Mutating a nanobody against an Actinoplanes RCK C-terminal domain-containing protein

The surface covered by this nanobody consisted of a short helix near the start of the target chain and the loops beside it, a mix of exposed leucines, polar side chains and accessible backbone. The target was an RCK C-terminal domain-containing protein from Actinoplanes, possibly just one domain of it. Every structure and binding outcome described here was computed, and none was measured.

Target sequence: MTWLEFALLHADEPCTVRVQTPGSGTVPVGPCVIAHRETGTTVLCPPDTEAPPGTRIILPAGETVEVVGAHHLDPAGTRLPEHRQFDVVR

Starting nanobody: EVQLVESGGGLVQPGGSLRLSCAASGFDSGNYGMGWFRQAPGQEREFVAWILSDSGVVYYSDSAKGRFTISRDNAKNTVYLQMNSLKPEDTGVYFCAKRELDSYSRRPRLSWGQGTQVTVSS

Predicted starting complex, target first:
């Protein structure tokens, strides 16, 4: 099962974010899942998503956040398909 | 609550085109998007294309990118899948899906159509 299938079939609130590109624009990325935790907010994205630390992401409500950590997660030992996880700050 | 009716499947030669339609009818209490999955014999159902209801943003599988186009007509409650440059590996049953809230439980749920056969063969 791919991340796209998981998010579209099983995630409670799949969404699209806009990821800042080099230059001046943004591109839409999704399906994504936003998780709010005590330690902060993470954005789960398709496995081919590029957003190195310092990249800005525009959330669906229009709020802009900044990537401070980027992780590639494999399904080995997890219950989720391959995806990218971004730790973000306001 | 929602009923999904697919149409437009058929037999086509490699390189040909087909346009699938999926009309949604009945009451729904939410609209989280609609899209297409496909299933070839002996394989699991796989994602093809999706369109989000709020933003209109579209998603494609790698195999569909550049050849397939999903679109919608909100007035008709219908989504379309334009399939160009068809290949034998596109053969399968194409299912329409809609993500919505169940009117009684208020939980998200996925509704499926019955499927339409697409056969790409020389």
């Amino acid at each position: 099962m791919t991340w796209l299938e998981f998010a579209l079939l099983h995630a409670d609130e799949p969404c699209t974010v806009r990821v800042q590109t080099p230059g001046s624009g943004t591109v839409p990325v999704g399906p994504c899942v936003i998780a709010h935790r005590e330690t902060g907010t993470t954005v789960l994205c398709p496995p081919d998503t590029e957003a190195p630390p310092g990249t800005r992401i525009i959330l669906p409500a229009g709020e802009t956040v900044e990537v401070v950590g980027a992780h590639h997660l494999d399904p080995a030992g997890t219950r989720l398909p391959e995806h990218r996880q971004f730790d973000v700050v306001r | 609550e929602v009923q999904l009716v697919e149409s437009g499947g058929g037999l086509v030669q490699p390189g040909g085109s087909l346009r699938l339609s999926c009309a949604a009818s009945g009451f729904d209490s939410g609209n989280y998007g609609m899209g297409w999955f496909r299933q070839a014999p002996g394989q699991e159902r796989e994602f093809v294309a999706w369109i989000l209801s709020d933003s209109g943003v579209v998603y494609y599988s790698d195999s569909a990118k550049g050849r397939f186009t999903i679109s919608r007509d909100n007035a008709k409650n219908t989504v379309y899948l334009q399939m160009n440059s068809l290949k034998p590996e596109d053969t399968g049953v194409y299912f329409c899906a809609k993500r919505e809230l169940d009117s009684y439980s208020r939980r998200p749920r996925l509704s499926w159509g019955q499927g339409t056969q697409v056969t790409v063969s020389s």

Numbering is sequential along each chain and follows no antibody scheme. At the start, the binder's framework Phe47 lay against target Leu4, Glu5 and Leu8, with a backbone hydrogen bond to Glu5, and its framework Phe37 touched target Leu9. In CDR2, the second of the binder's three variable loops, Trp50 met target Leu8, while Tyr59 hydrogen bonded to target Thr16 and rested on Gly30 and Pro31. In CDR3, Arg99 bonded to the backbone of target Leu8 and Ala11, and Leu110 sat against target Leu9. Each step mutated the best binder so far, which I call the template.

Step 1 changed serine 53 to arginine and valine 57 to asparagine, both in CDR2. Basically, the pair pushed predicted binding upward. Position 53 had no lasting target contact before or after. Val57 had only grazed target Thr16 and Pro28, whereas Asn57 hydrogen bonded to Thr16. An amide suits a neighbouring hydroxyl, which may explain the gain, but neither mutation was tried alone. Both entered the template.

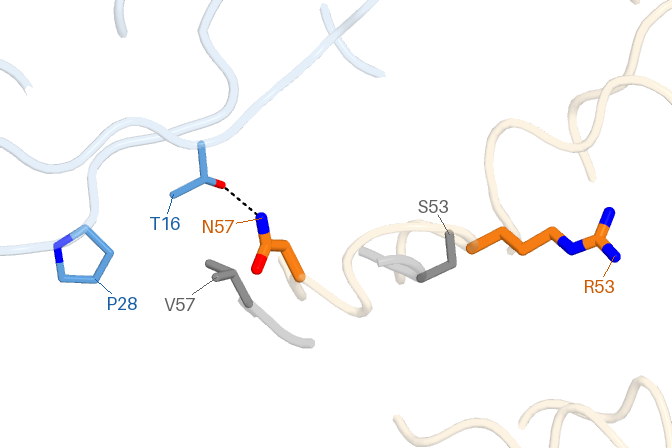
Valine 57 to asparagine and serine 53 to arginine, with old side chains in gray, new ones in orange, and target Thr16 and Pro28 in blue. Here and below, any dashes link polar atoms that lie close in one sampled model; a bond that most other predictions lack is treated as absent in the text.

When step 2 put tyrosine 59 to tryptophan and arginine 99 to leucine into the binder, predicted affinity fell sharply. Tyr59 had contacted target Leu8, Thr16, Gly30 and Pro31, and Arg99 had bonded to the target backbone from Leu8 through Ala11. The variant could not be placed reliably, so its contacts were unknown. A leucine side chain cannot donate hydrogen bonds, and tryptophan is bulkier than tyrosine and lacks its hydroxyl, so either could have hurt. Both were dropped.

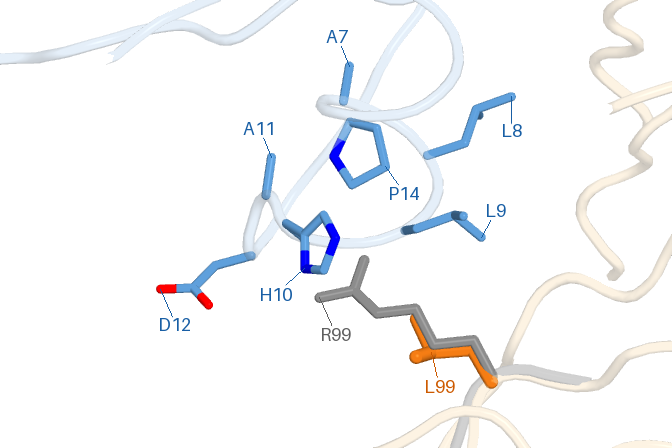
Arginine 99 to leucine, laid onto the earlier pose, with target Ala7 through Asp12 and Pro14.

On the matter of proline 108 to tyrosine, step 3, modelled binding improved. This CDR3 proline had made no steady contact, but the tyrosine reached target Asp12 and hydrogen bonded to it. A phenolic hydroxyl is a good donor for a carboxylate, and the gain apparently outweighed losing the contact between binder Phe37 and target Leu9. Tyr108 was carried forward.

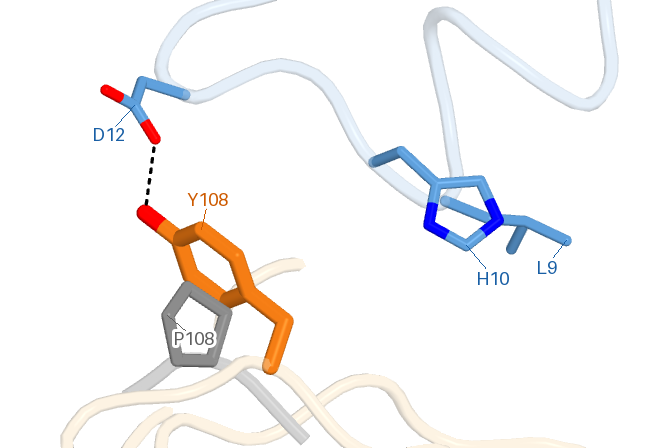
Proline 108 to tyrosine, with target Leu9, His10 and Asp12.

Step 4 combined leucine 101 to arginine with serine 105 to threonine, and computed target engagement was comparable to the template's. Neither CDR3 position held onto the target in either form, so the added charge and methyl group presumably had little to act on. The template stayed as it was.

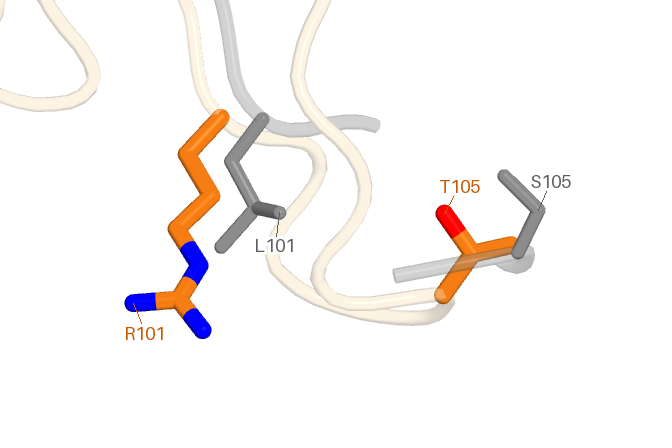
Leucine 101 to arginine and serine 105 to threonine, with no target residue close enough to draw.

The glycine 30 to serine form of the binder, step 5, was predicted to grip the target about as tightly. This CDR1 position stayed out of contact. Elsewhere, binder Phe37 regained target Leu9, and binder Arg99 added a bond to the backbone of target Asp12 while ceasing to lean on His10. These shifts brought no clear net benefit, and the serine was not kept.

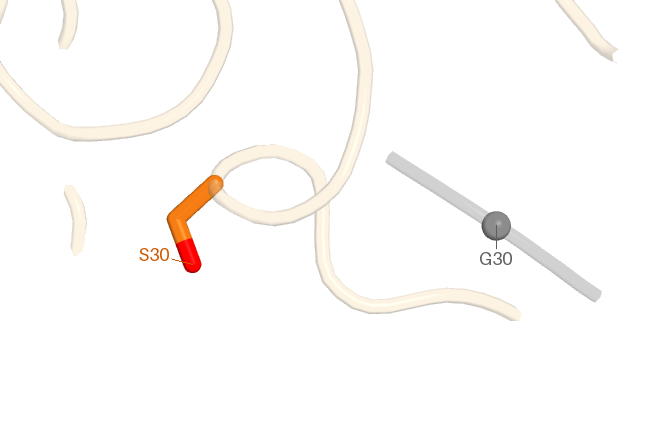
Binder glycine 30 to serine, with the old binder laid onto the new pose and no target residue near enough to draw.

Step 6 tried leucine 101 to arginine alone, and it basically moved predicted binding nowhere. Neither side chain made a stable target contact, so the positive charge again found no steady partner. Leu101 remained.

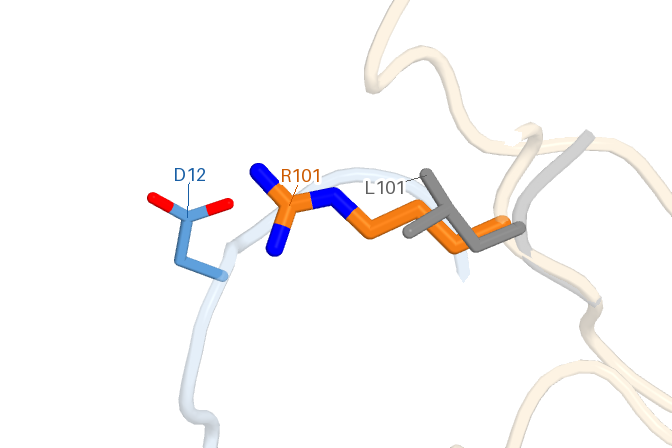
Leucine 101 to arginine, with target Asp12.

When leucine 110 to histidine went into CDR3 in step 7, expected affinity dropped steeply. The contacts did not explain this. His110 still touched target Leu9 and added a bond to its backbone, while binder Phe37 regained Leu9 and binder Arg99 bonded to the backbone of target His10. Possibly burying a polar ring against a leucine cost more than those bonds repaid. The template kept Leu110.

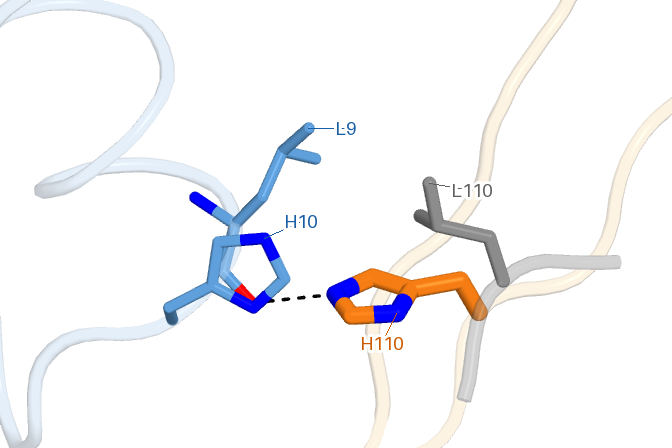
Leucine 110 to histidine, with target Leu9 and His10.

As for tyrosine 59 to valine, step 8, predicted binding suffered badly, and no trustworthy pose emerged. The tyrosine had lain against target Leu8, Gly30 and Pro31 while hydrogen bonding to Thr16. Valine is hydrophobic too, but it is short and has no polar tip, so it probably could not bridge the helix and loops. It was discarded.

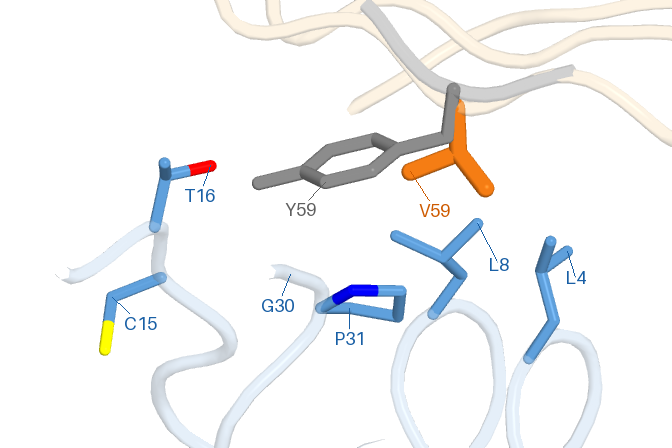
Tyrosine 59 to valine, laid onto the earlier pose, with target Leu4, Leu8, Cys15, Thr16, Gly30 and Pro31.

In step 9, the tyrosine 108 to arginine form was modelled as gripping the target less tightly. The hydrogen bond to target Asp12 became a salt bridge, and binder Phe37 touched target Leu9 again, so the contacts alone did not account for the decline. An exposed salt bridge competes with water and ties down a flexible side chain, which may have made the stiffer tyrosine a better fit. Tyr108 stayed.

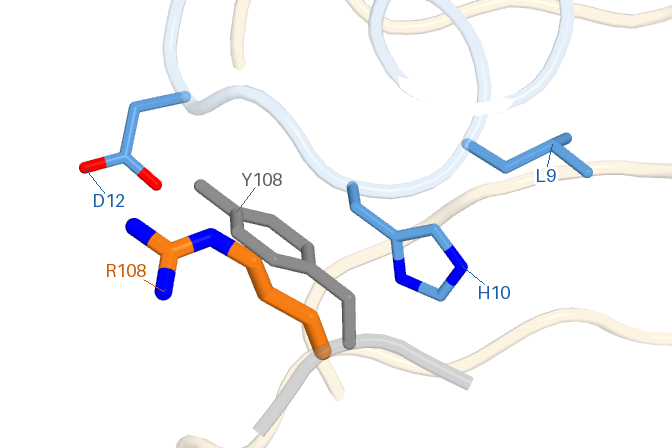
Tyrosine 108 to arginine, with target Leu9, His10 and Asp12.

Step 10, asparagine 57 to leucine, pushed predicted binding far downward and left the binder without a dependable placement. In this template Asn57 only brushed target Thr16, too light a contact to explain such a loss. Leucine may have crowded that polar spot in a way that asparagine and the shorter original valine had not. Asn57 was retained.

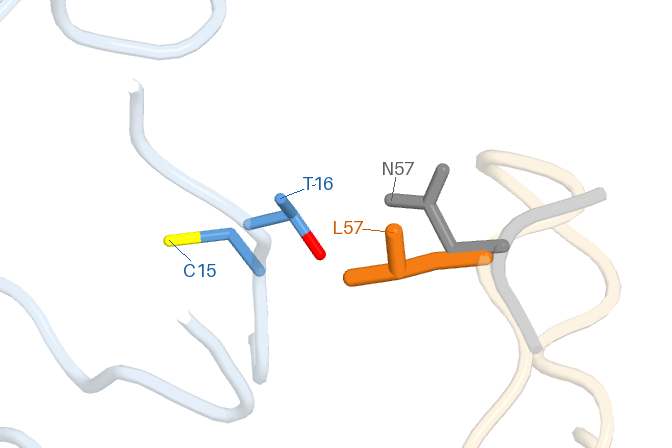
Asparagine 57 to leucine, laid onto the earlier pose, with target Cys15 and Thr16.

When step 11 put valine 58 to threonine into CDR2, computed affinity rose. Neither residue had a steady target contact, so the interface offered no direct explanation. Swapping a methyl for a hydroxyl preserves the branched shape, and it might have suited the solvent or steadied the stretch carrying binder Asn57 and Tyr59. Thr58 joined the template.

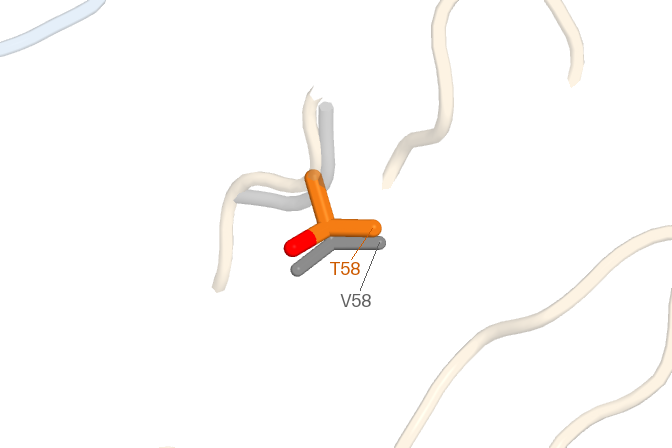
Valine 58 to threonine, with no target residue within drawing range.

With glycine 33 to aspartate and serine 105 to threonine, step 12, predicted binding improved. Asp33 in CDR1 grazed target Leu8, where glycine had made no steady contact, and position 105 remained off the interface. Binder Tyr59 gained a bond to the backbone of target Thr16, binder Tyr108 settled against target Asp12, and binder Arg99 stopped leaning on target His10. Thr105 had been part of a neutral pair in step 4, which hinted that Asp33 adjusted the fit, but no variant isolated it. Both were carried forward.

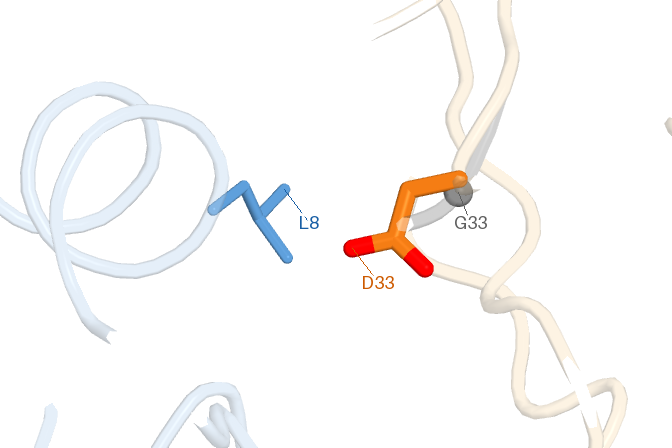
Glycine 33 to aspartate, with target Leu8.

The effect of tyrosine 59 to asparagine, step 13, was greatly reduced target engagement in the prediction, with no reliable pose. By now Tyr59 bonded to target Thr16 and to the backbone of Cys15 and Thr16, besides resting on Leu8, Gly30 and Pro31. Asparagine can hydrogen bond, but it probably lacked the reach and broad face of the ring. The template was unchanged.

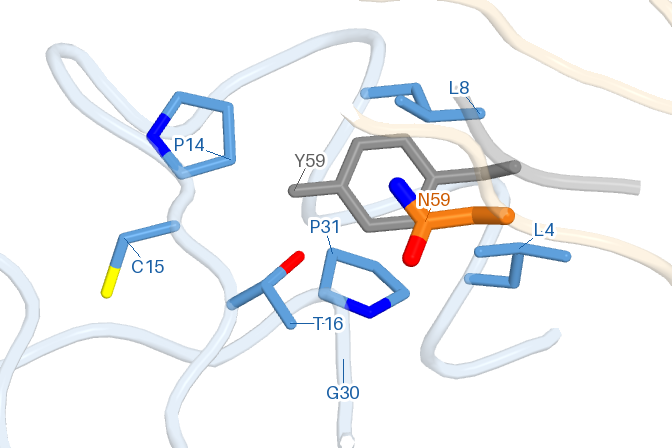
Tyrosine 59 to asparagine, with target Leu4, Leu8, Pro14 through Thr16, Gly30 and Pro31.

The serine 29 to phenylalanine form, step 14, was expected to hold the target about as tightly as the template. Neither residue at this CDR1 position engaged the target, so the large ring apparently had nothing there to bury itself against. It was left out.

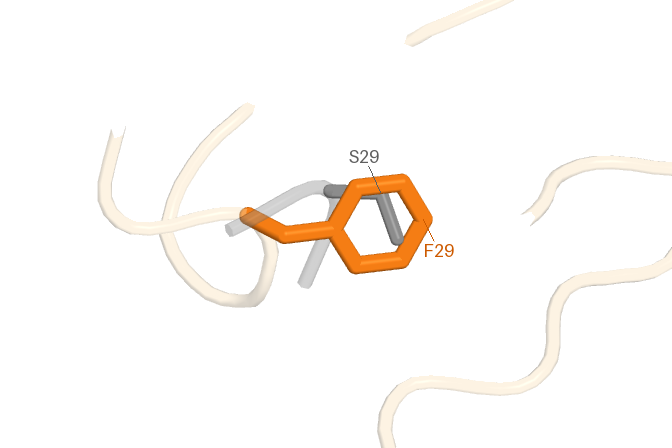
Serine 29 to phenylalanine, with no target residue close enough to show.

Step 15 paired tyrosine 59 to threonine with leucine 110 to isoleucine, and basically sent predicted binding a long way down. No convincing pose remained. Threonine has a hydroxyl but is probably too short to reproduce the tyrosine's bonds to target Cys15 and Thr16, and isoleucine's different branching could have disturbed the fit against target Leu9. Earlier steps made position 59 the likelier cause, though the two were not separated. Neither was kept.

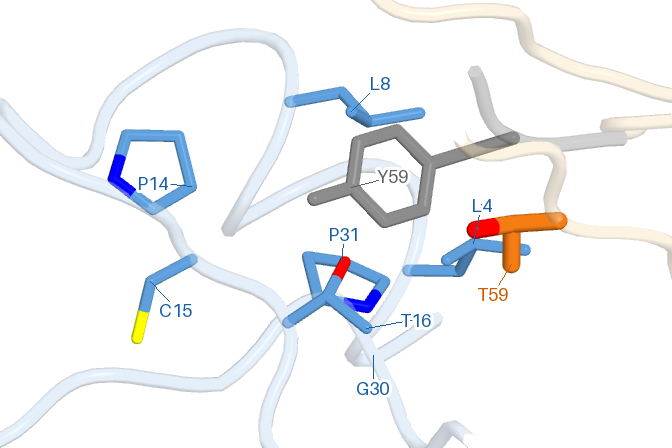
Tyrosine 59 to threonine, with target Leu4, Leu8, Pro14 through Thr16, Gly30 and Pro31.

When aspartate 33 to serine and tyrosine 108 to tryptophan went in together in step 16, modelled affinity fell heavily. Ser33 skimmed target Leu8 as the aspartate had. Trp108 kept a hydrogen bond to target Asp12 but lost the tyrosine's close fit against His10 and Asp12, and binder Tyr59 lost its bonds to the backbone of target Cys15 and Thr16. Either mutation might have shifted the binder enough to loosen both sites. The pair was rejected.

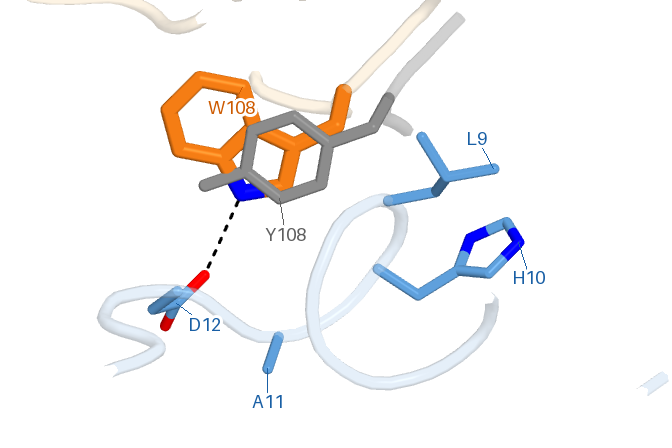
Tyrosine 108 to tryptophan, with target Leu9, His10, Ala11 and Asp12.

On the matter of tyrosine 59 to proline, step 17, predicted binding suffered severely, and the binder could not be positioned with confidence. Proline removed the aromatic ring that had met target Leu8, Gly30 and Pro31, along with the hydroxyl, and it may also have distorted the binder's backbone. Tyr59 stayed.

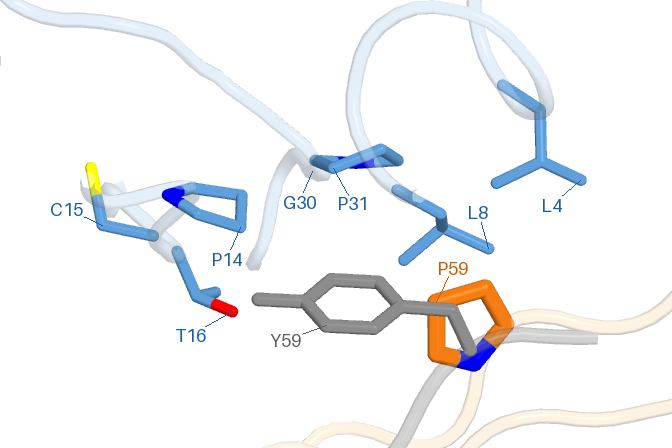
Tyrosine 59 to proline, with target Leu4, Leu8, Pro14 through Thr16, Gly30 and Pro31.

The best design overall was the template from step 12, carrying Asp33, Arg53, Asn57, Thr58, Thr105 and Tyr108. It was predicted to bind far better than the starting nanobody, and its interface was modelled with confidence.

Final nanobody: EVQLVESGGGLVQPGGSLRLSCAASGFDSGNYDMGWFRQAPGQEREFVAWILRDSGNTYYSDSAKGRFTISRDNAKNTVYLQMNSLKPEDTGVYFCAKRELDSYTRRYRLSWGQGTQVTVSS

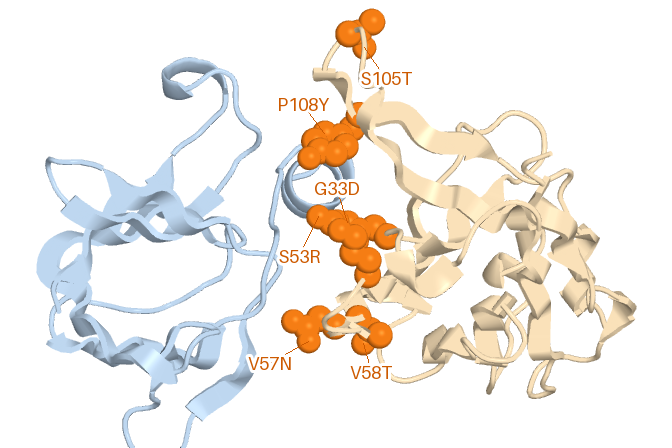
The whole final complex, with the target in pale blue, the binder in pale orange, and side chains that differ from the start as orange spheres.

For this target, the predictions favored a hydrophobic cover over the helix, with hydrogen bonds around its edge. Binder Phe37, Phe47, Trp50 and Leu110 together covered target Leu4, Leu8 and Leu9, and binder Leu52 met target Pro14, although only Leu110 among these was mutated. Binder position 59 favored tyrosine, probably because one side chain could both lie against target Leu8, Gly30 and Pro31 and bond to Cys15 and Thr16. Binder Arg99 supplied donors to the target backbone at the helix end, though it was never changed alone. At binder position 108, facing target His10 and Asp12, tyrosine did better than proline or arginine. Small polar residues were favored at binder positions 57 and 58, and more tentatively at 33.

The predictions argued against replacing Tyr59, since every variant that did so fared far worse, and against histidine at 110 or leucine at 57. Tryptophan at 108 with serine at 33 was also a combination to avoid, while the mutations at binder positions 29, 30 and 101 offered no clear gain. An extra hydrogen bond or salt bridge did not by itself ensure better predicted binding, and the side chain's shape and polarity apparently had to suit its patch of the target as well.